# Editing a minibinder against a DUF1844 protein

The target is a DUF1844 domain-containing protein from an Ignavibacteria bacterium. Its binding site is a mostly helical surface mixing hydrophobic, polar and charged side chains, and a 63-residue minibinder lays two helices against it.

Target sequence: MTEMAEKKIHQAMFLQLILQYQTTAMIGMGKIKNPMTDKIEREMDHAKFSIDMLDMLKSKTNGNLESDEEKFLDQILRDLKLNYVEESGKDKTSSKSENDKTETKSADFEGEKSAE

Starting binder: MSSSDKKLYLSQAKKAKKLVRDAIKDLREIKKDDPSPDLDILEILLESQLDIIERWEKAFKNQ

In silico complex, binder last:
Amino acid sequence: MTEMAEKKIHQAMFLQLILQYQTTAMIGMGKIKNPMTDKIEREMDHAKFSIDMLDMLKSKTNGNLESDEEKFLDQILRDLKLNYVEESGKDKTSSKSENDKTETKSADFEGEKSAE
Amino acid sequence: MSSSDKKLYLSQAKKAKKLVRDAIKDLREIKKDDPSPDLDILEILLESQLDIIERWEKAFKNQ
Repeated sequence: MTEMAEKKIHQAMFLQLILQYQTTAMIGMGKIKNPMTDKIEREMDHAKFSIDMLDMLKSKTNGNLESDEEKFLDQILRDLKLNYVEESGKDKTSSKSENDKTETKSADFEGEKSAE
Repeated sequence: MSSSDKKLYLSQAKKAKKLVRDAIKDLREIKKDDPSPDLDILEILLESQLDIIERWEKAFKNQ
């Protein structure tokens, strides 16, 4: 076919890829039923992995997406990350510390010493 | 999930369904002239995604 047709096929492929990981993340956070068991089941590690995959995809495609694709991916990532934080907060006794980073610096430029 | 979170999901579902339906339509048009097993598989996957989105919509509306 034409280059226009190839572009449309690639857009469809990209859309399918995004939606696949969104669905996996939603299943893992218990927002929709697992289709294999027909039950709501939480697997937060699977949800995190799916979100990390979408985050990697955004990074690898930076500057190379059509505007509608970029906006859609950004919206999905924002919603998934907010839901993940909320669902993780329900497991508040599972963490022994908030050193959520082993990287070391958190030299925050929080703006400022809010010494008020 | 809050009421405003439901509105956001329903709005996003409408956008996603439009994108998926447009993609399926484009694939069907391309296949008329260039049939391909890969495009058949892609269409089936997108139709599955459309079904999943519609299930989400029903779940949120029945809240």

Every structure and outcome here is computed rather than measured. Each variant is built from and compared with the best design so far, called the reference.

## 1. Position 33

Problem: With glutamate in place of Asp33, does predicted binding drop?

Solution: No, it holds steady. Neither side chain, late in the binder's first helix, keeps contact with the target, so the extra length probably has nothing to offer. Asp33 stays.

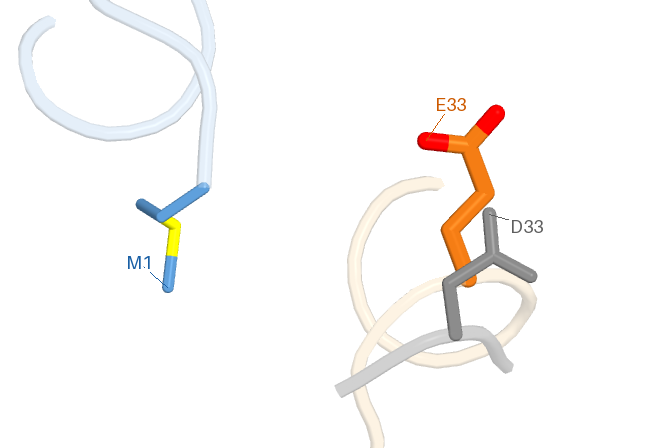
Glutamate (orange) in place of Asp33 (gray), with target Met1 (blue). The close-ups each come from a single predicted structure, whose polar contacts are dashed; the text follows the consensus of the predictions, so the two can differ.

## 2. Positions 26 and 33

Problem: Do leucine in place of Asp26 and glutamate in place of Asp33 weaken or strengthen predicted binding?

Solution: They weaken it sharply and are discarded. Binder Asp26 forms a salt bridge with target Lys8, whereas the variant cannot be placed reliably on the target. Since the glutamate alone is neutral, losing that charge pair is the likely cause.

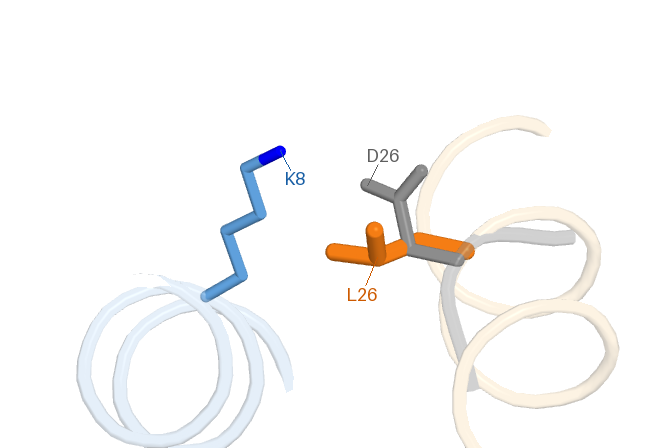
Leucine in place of Asp26, with target Lys8.

## 3. Positions 33 and 46

Problem: Do glutamine in place of Asp33 and methionine in place of Leu46 give the target a stronger partner?

Solution: No, a weaker one is predicted, so the reference stands. Position 33 remains unengaged. In the second helix, Leu46 touches target Leu15 and Gln16; methionine trades Gln16 for target Ala12, which binder Leu42 stops touching. Packing may be disturbed, though neither edit is tested alone.

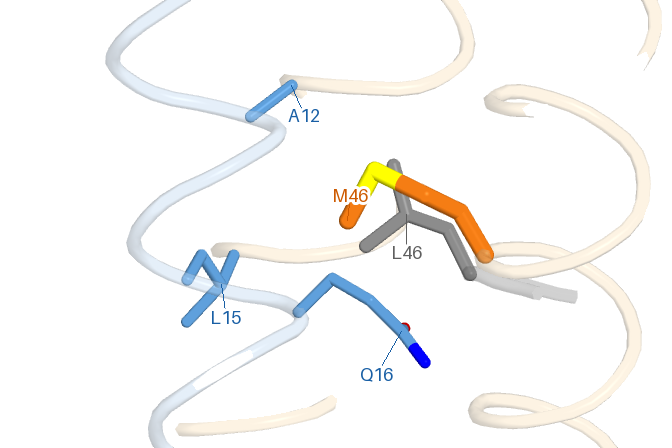
Methionine in place of Leu46, with target Ala12, Leu15 and Gln16.

## 4. Positions 39 and 45

Problem: With serine in place of Leu39 and aspartate in place of Leu45, is the binder likely to gain or lose affinity?

Solution: It is likely to lose a great deal, and both leucines stay. Serine gives up Leu39's contact with target Ile9, while aspartate still lies against target Gln16. Both edits strip hydrophobic surface from the second helix, and either could be responsible.

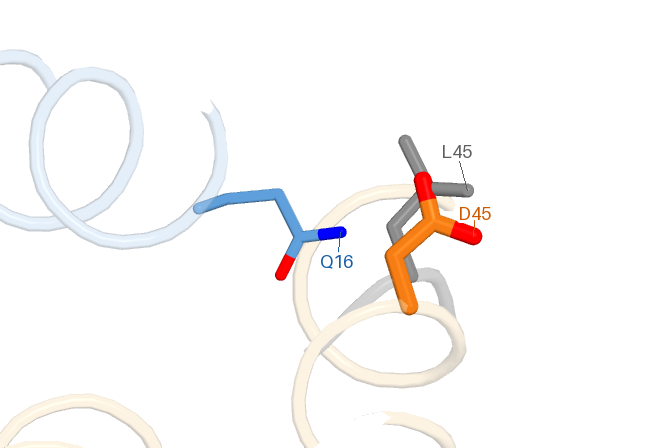
Aspartate in place of Leu45, with target Gln16.

## 5. Positions 20 and 33

Problem: Given aspartate in place of Val20 and alanine in place of Asp33, does modelled binding drop?

Solution: Yes, steeply, and neither edit is kept. Val20 rests against target Leu15, but aspartate only grazes target Ala12. The binder shifts, and its Ala16 leaves target Phe72. A charge beside this hydrophobic patch is plausibly costly, although the paired edits prevent a firm attribution.

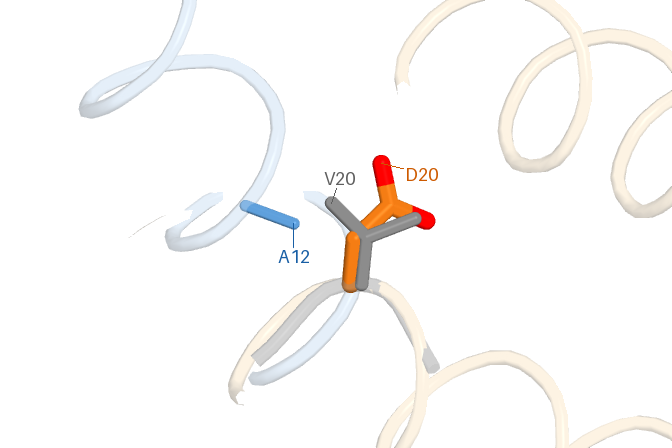
Aspartate in place of Val20, with target Ala12 and the old binder overlaid on the new pose.

## 6. Positions 9 and 19

Problem: Do glycine in place of Tyr9 and lysine in place of Leu19 weaken or strengthen computed binding?

Solution: They strengthen it, and this variant becomes the reference. Lysine keeps leucine's contacts with target Leu15 and Phe72 and adds a salt bridge to target Asp68. Its hydrocarbon stem and charged tip seem suited to a greasy patch with an acidic rim. Glycine gives up tyrosine's contact with target Met26, and binder Val20 leaves target Leu15. Each edit's share is unknown.

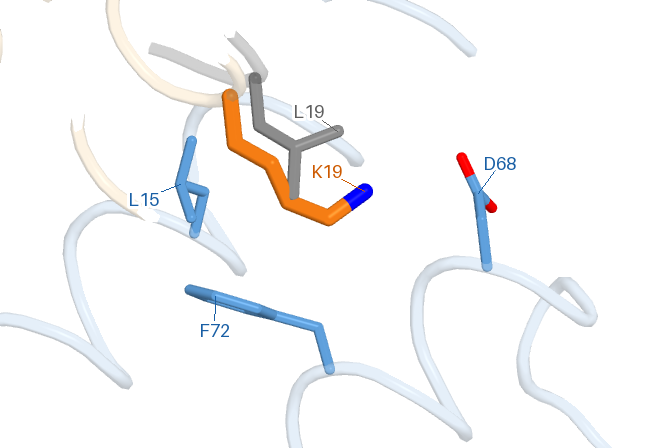
Lysine in place of binder Leu19, with target Leu15, Asp68 and Phe72.

## 7. Position 52

Problem: Does valine in place of Ile52 make a stronger partner than the reference?

Solution: No, an equivalent one is predicted. Both branched side chains sit against target Thr23, suggesting that isoleucine's extra carbon matters little. Ile52 stays.

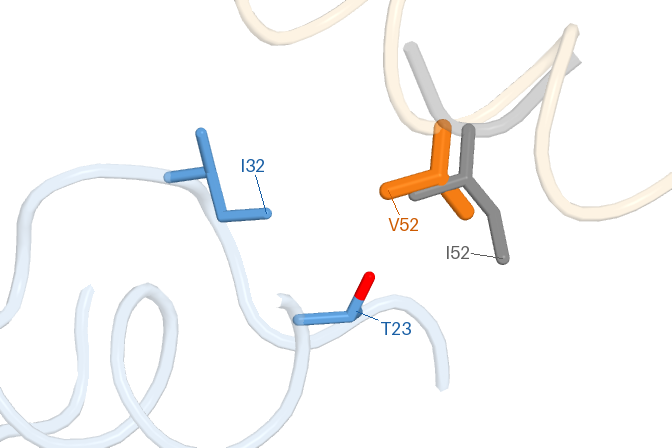
Valine in place of Ile52, with target Thr23 and Ile32.

## 8. Positions 55 and 60

Problem: Is affinity likely to rise or fall with aspartate in place of Arg55 and tyrosine in place of Phe60?

Solution: Probably neither, so the reference is unchanged. Arg55 only brushes target Pro35, leaving aspartate little to lose. Near the binder's end, tyrosine meets target Met26 just as phenylalanine does.

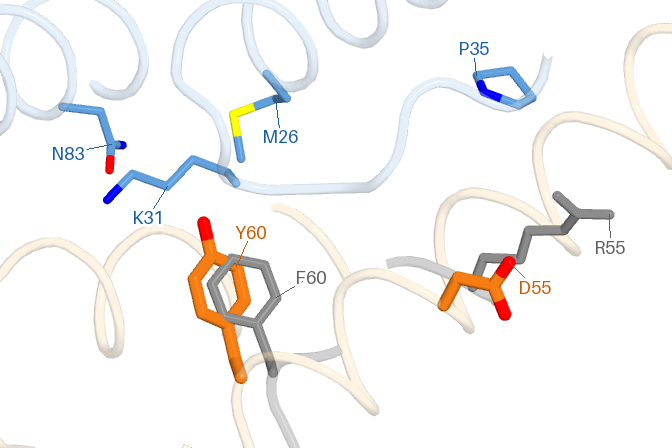
Aspartate in place of Arg55 and tyrosine in place of Phe60, with target Met26, Lys31, Pro35 and Asn83.

## 9. Position 49

Problem: With valine in place of Gln49, does predicted binding drop?

Solution: Yes, drastically, so Gln49 stays. Midway along the second helix, it lies against target Gln16 and Leu19 and hydrogen bonds to target Gln20. With valine, no dependable binding arrangement emerges. This spot appears to need glutamine's reach, its polar amide, or both.

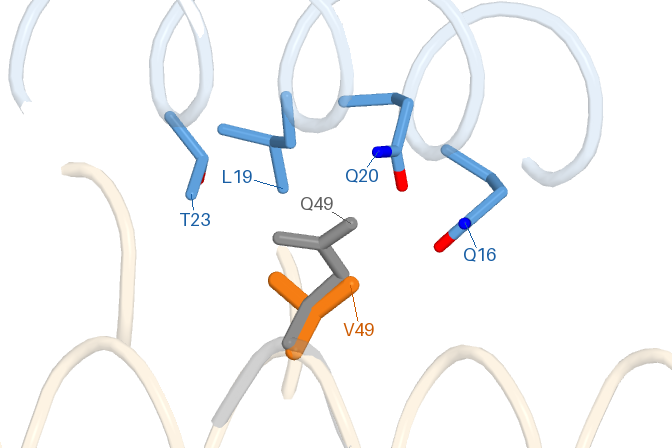
Valine in place of Gln49, overlaid on the earlier pose, with target Gln16, Leu19, Gln20 and Thr23.

## 10. Position 12

Problem: Does tyrosine in place of Gln12 weaken or strengthen modelled binding?

Solution: Neither, and the edit is set aside. Glutamine touches target Gln75, while tyrosine meets target Gln22, Phe72 and Ile76 and hydrogen bonds to that Gln22. However, binder Lys19 loses its salt bridge to target Asp68, which may cancel the gain.

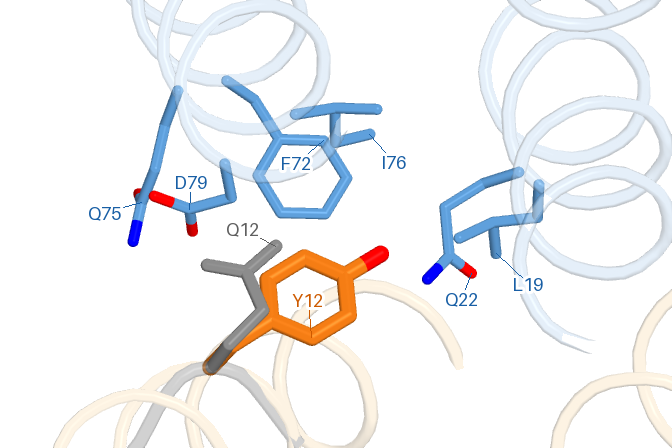
Tyrosine in place of Gln12, with target Gln22, Phe72, Gln75 and Ile76.

## 11. Positions 23 and 60

Problem: Do valine in place of Ala23 and histidine in place of Phe60 give the target a stronger partner?

Solution: No, a comparable one is expected, and the reference stands. Valine keeps alanine's contact with target Ala12 and adds target Leu15, which binder Lys19 stops touching. Histidine loses the contact with target Met26. These changes may balance, or each may be minor.

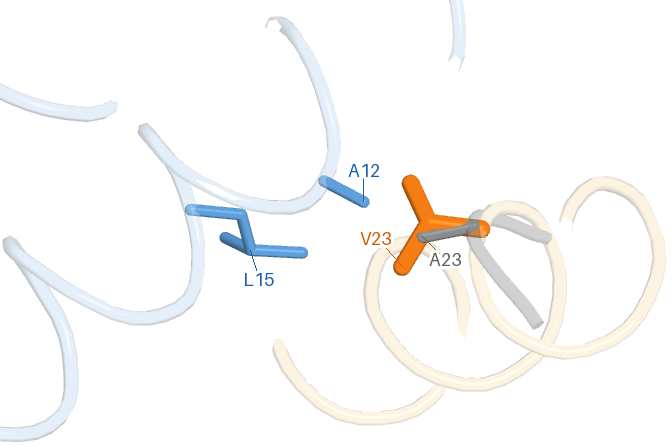
Valine in place of Ala23, with target Ala12 and Leu15.

## 12. Position 5

Problem: With arginine in place of Asp5, is the binder likely to gain or lose affinity?

Solution: It is predicted to gain, and Arg5 joins the reference. At the start of the first helix, aspartate sits near target Glu86, negative beside negative. Arginine turns that likely repulsion into a salt bridge, and also lies against target Leu82 and hydrogen bonds to target Asn83.

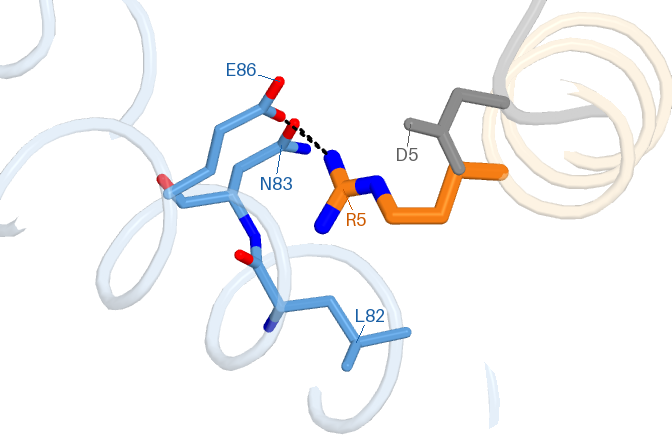
Arginine in place of Asp5, with target Leu82, Asn83 and Glu86 and the old binder overlaid on the new pose.

## 13. Position 46

Problem: Given threonine in place of Leu46, does computed binding drop?

Solution: Yes, heavily, so Leu46 stays. Threonine exchanges packing against target Leu15 and Gln16 for a hydrogen bond to the latter. Binder Leu42 and Leu45 also lose touch with that Gln16, and binder Gln49 loses a hydrogen bond to target Thr23. Together with the methionine variant, this suggests that leucine's shape supports its neighbours' fit.

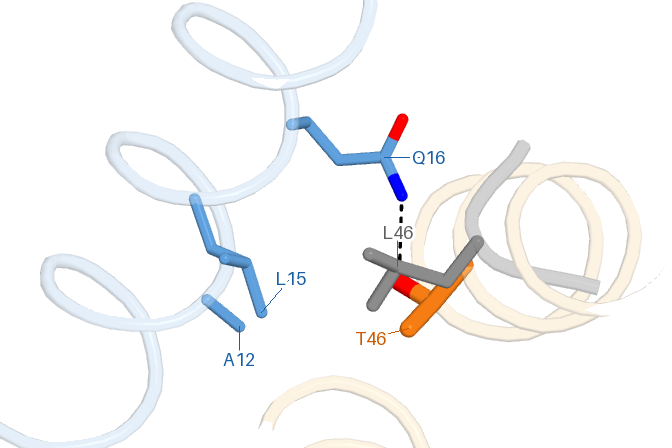
Threonine in place of Leu46, with target Ala12, Leu15 and Gln16.

## 14. Positions 12 and 60

Problem: Do leucine in place of Gln12 and tyrosine in place of Phe60 weaken or strengthen predicted binding?

Solution: They strengthen it, and both are carried forward. In the reference, Gln12 only skims target Phe72, Gln75 and Ile76, and Phe60 has no lasting contact. Leucine nestles against all three plus target Asp79, while tyrosine hydrogen bonds to target Asp79 and Asn83. Binder Lys15 also gains contact with target Phe72. Closer packing and the added hydroxyl may both help, but their effects are not separated.

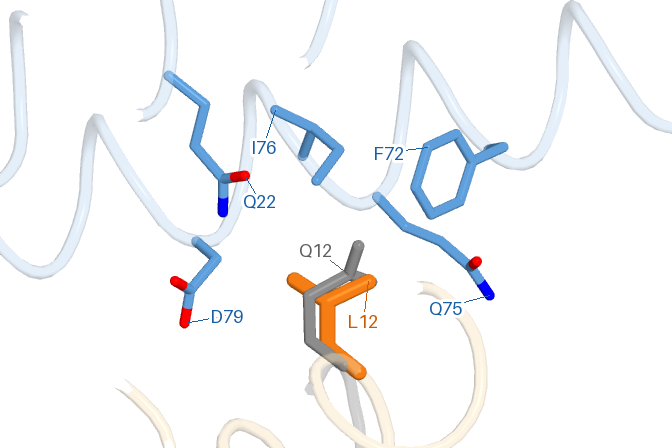
Leucine in place of Gln12, with target Phe72, Gln75, Ile76 and Asp79.

## 15. Position 54

Problem: Does lysine in place of Glu54 make a stronger partner?

Solution: No, the prediction is an equivalent one. This second-helix position makes no lasting target contact with either side chain, which probably explains why reversing its charge is tolerated. Glu54 stays.

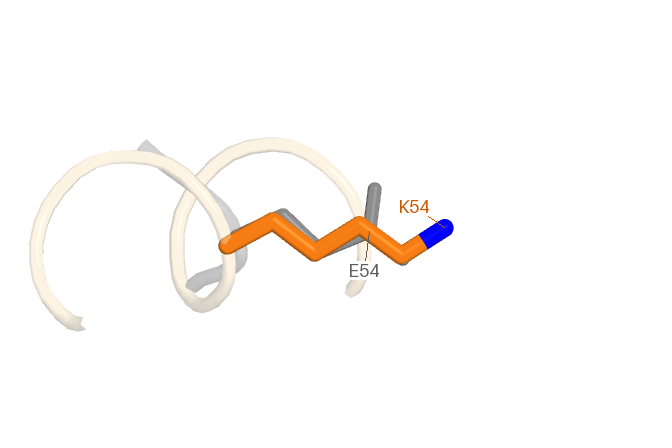
Lysine in place of Glu54, with no target residue near enough to draw.

## 16. Positions 8 and 45

Problem: Is affinity likely to rise or fall with arginine in place of Leu8 and asparagine in place of Leu45?

Solution: It is expected to hold, and neither edit is kept. Leu8 has no steady partner, whereas arginine approaches the like-charged target Arg78 without an evident net penalty. Asparagine preserves the contact with target Gln16, so position 45 can apparently accept a neutral polar residue.

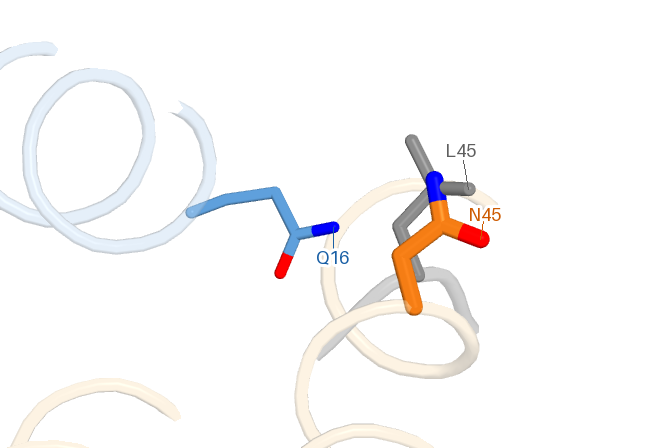
Asparagine in place of Leu45, with target Gln16.

## What this target wants

The best design is variant 14, predicted to bind far better than the start. It carries Arg5, Gly9, Leu12, Lys19 and Tyr60.

Final binder: MSSSRKKLGLSLAKKAKKKVRDAIKDLREIKKDDPSPDLDILEILLESQLDIIERWEKAYKNQ

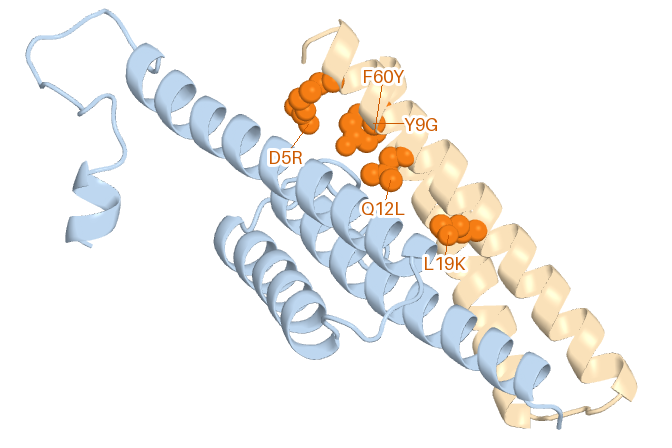
The final complex, with the target pale blue, the binder pale orange and side chains that differ from the start as orange spheres.

Along the binder's first helix, the predictions favor complementary charges: Arg5 facing target Glu86, Lys19 facing target Asp68, and Asp26 facing target Lys8. Between them, binder Leu12 and Ala16 cover the hydrophobic patch around target Phe72. Of the retained edits, only Arg5 is tested alone.

Along the second helix, they favor leucine at 46 and glutamine at 49, both against target Gln16. Binder Leu39 and Leu42 add hydrophobic packing, and Tyr60 offers a hydroxyl to target Asp79 and Asn83. Binder positions 33, 52, 54 and 55 show some tolerance for change.

The predictions argue against short, branched replacements at binder positions 46 and 49, and against losing the acid at 26. More tentatively, since these edits come in pairs, they disfavor aspartate at 20 or 45, serine at 39 and methionine at 46. They also caution against adding a contact at the expense of a neighbour's salt bridge or snug fit.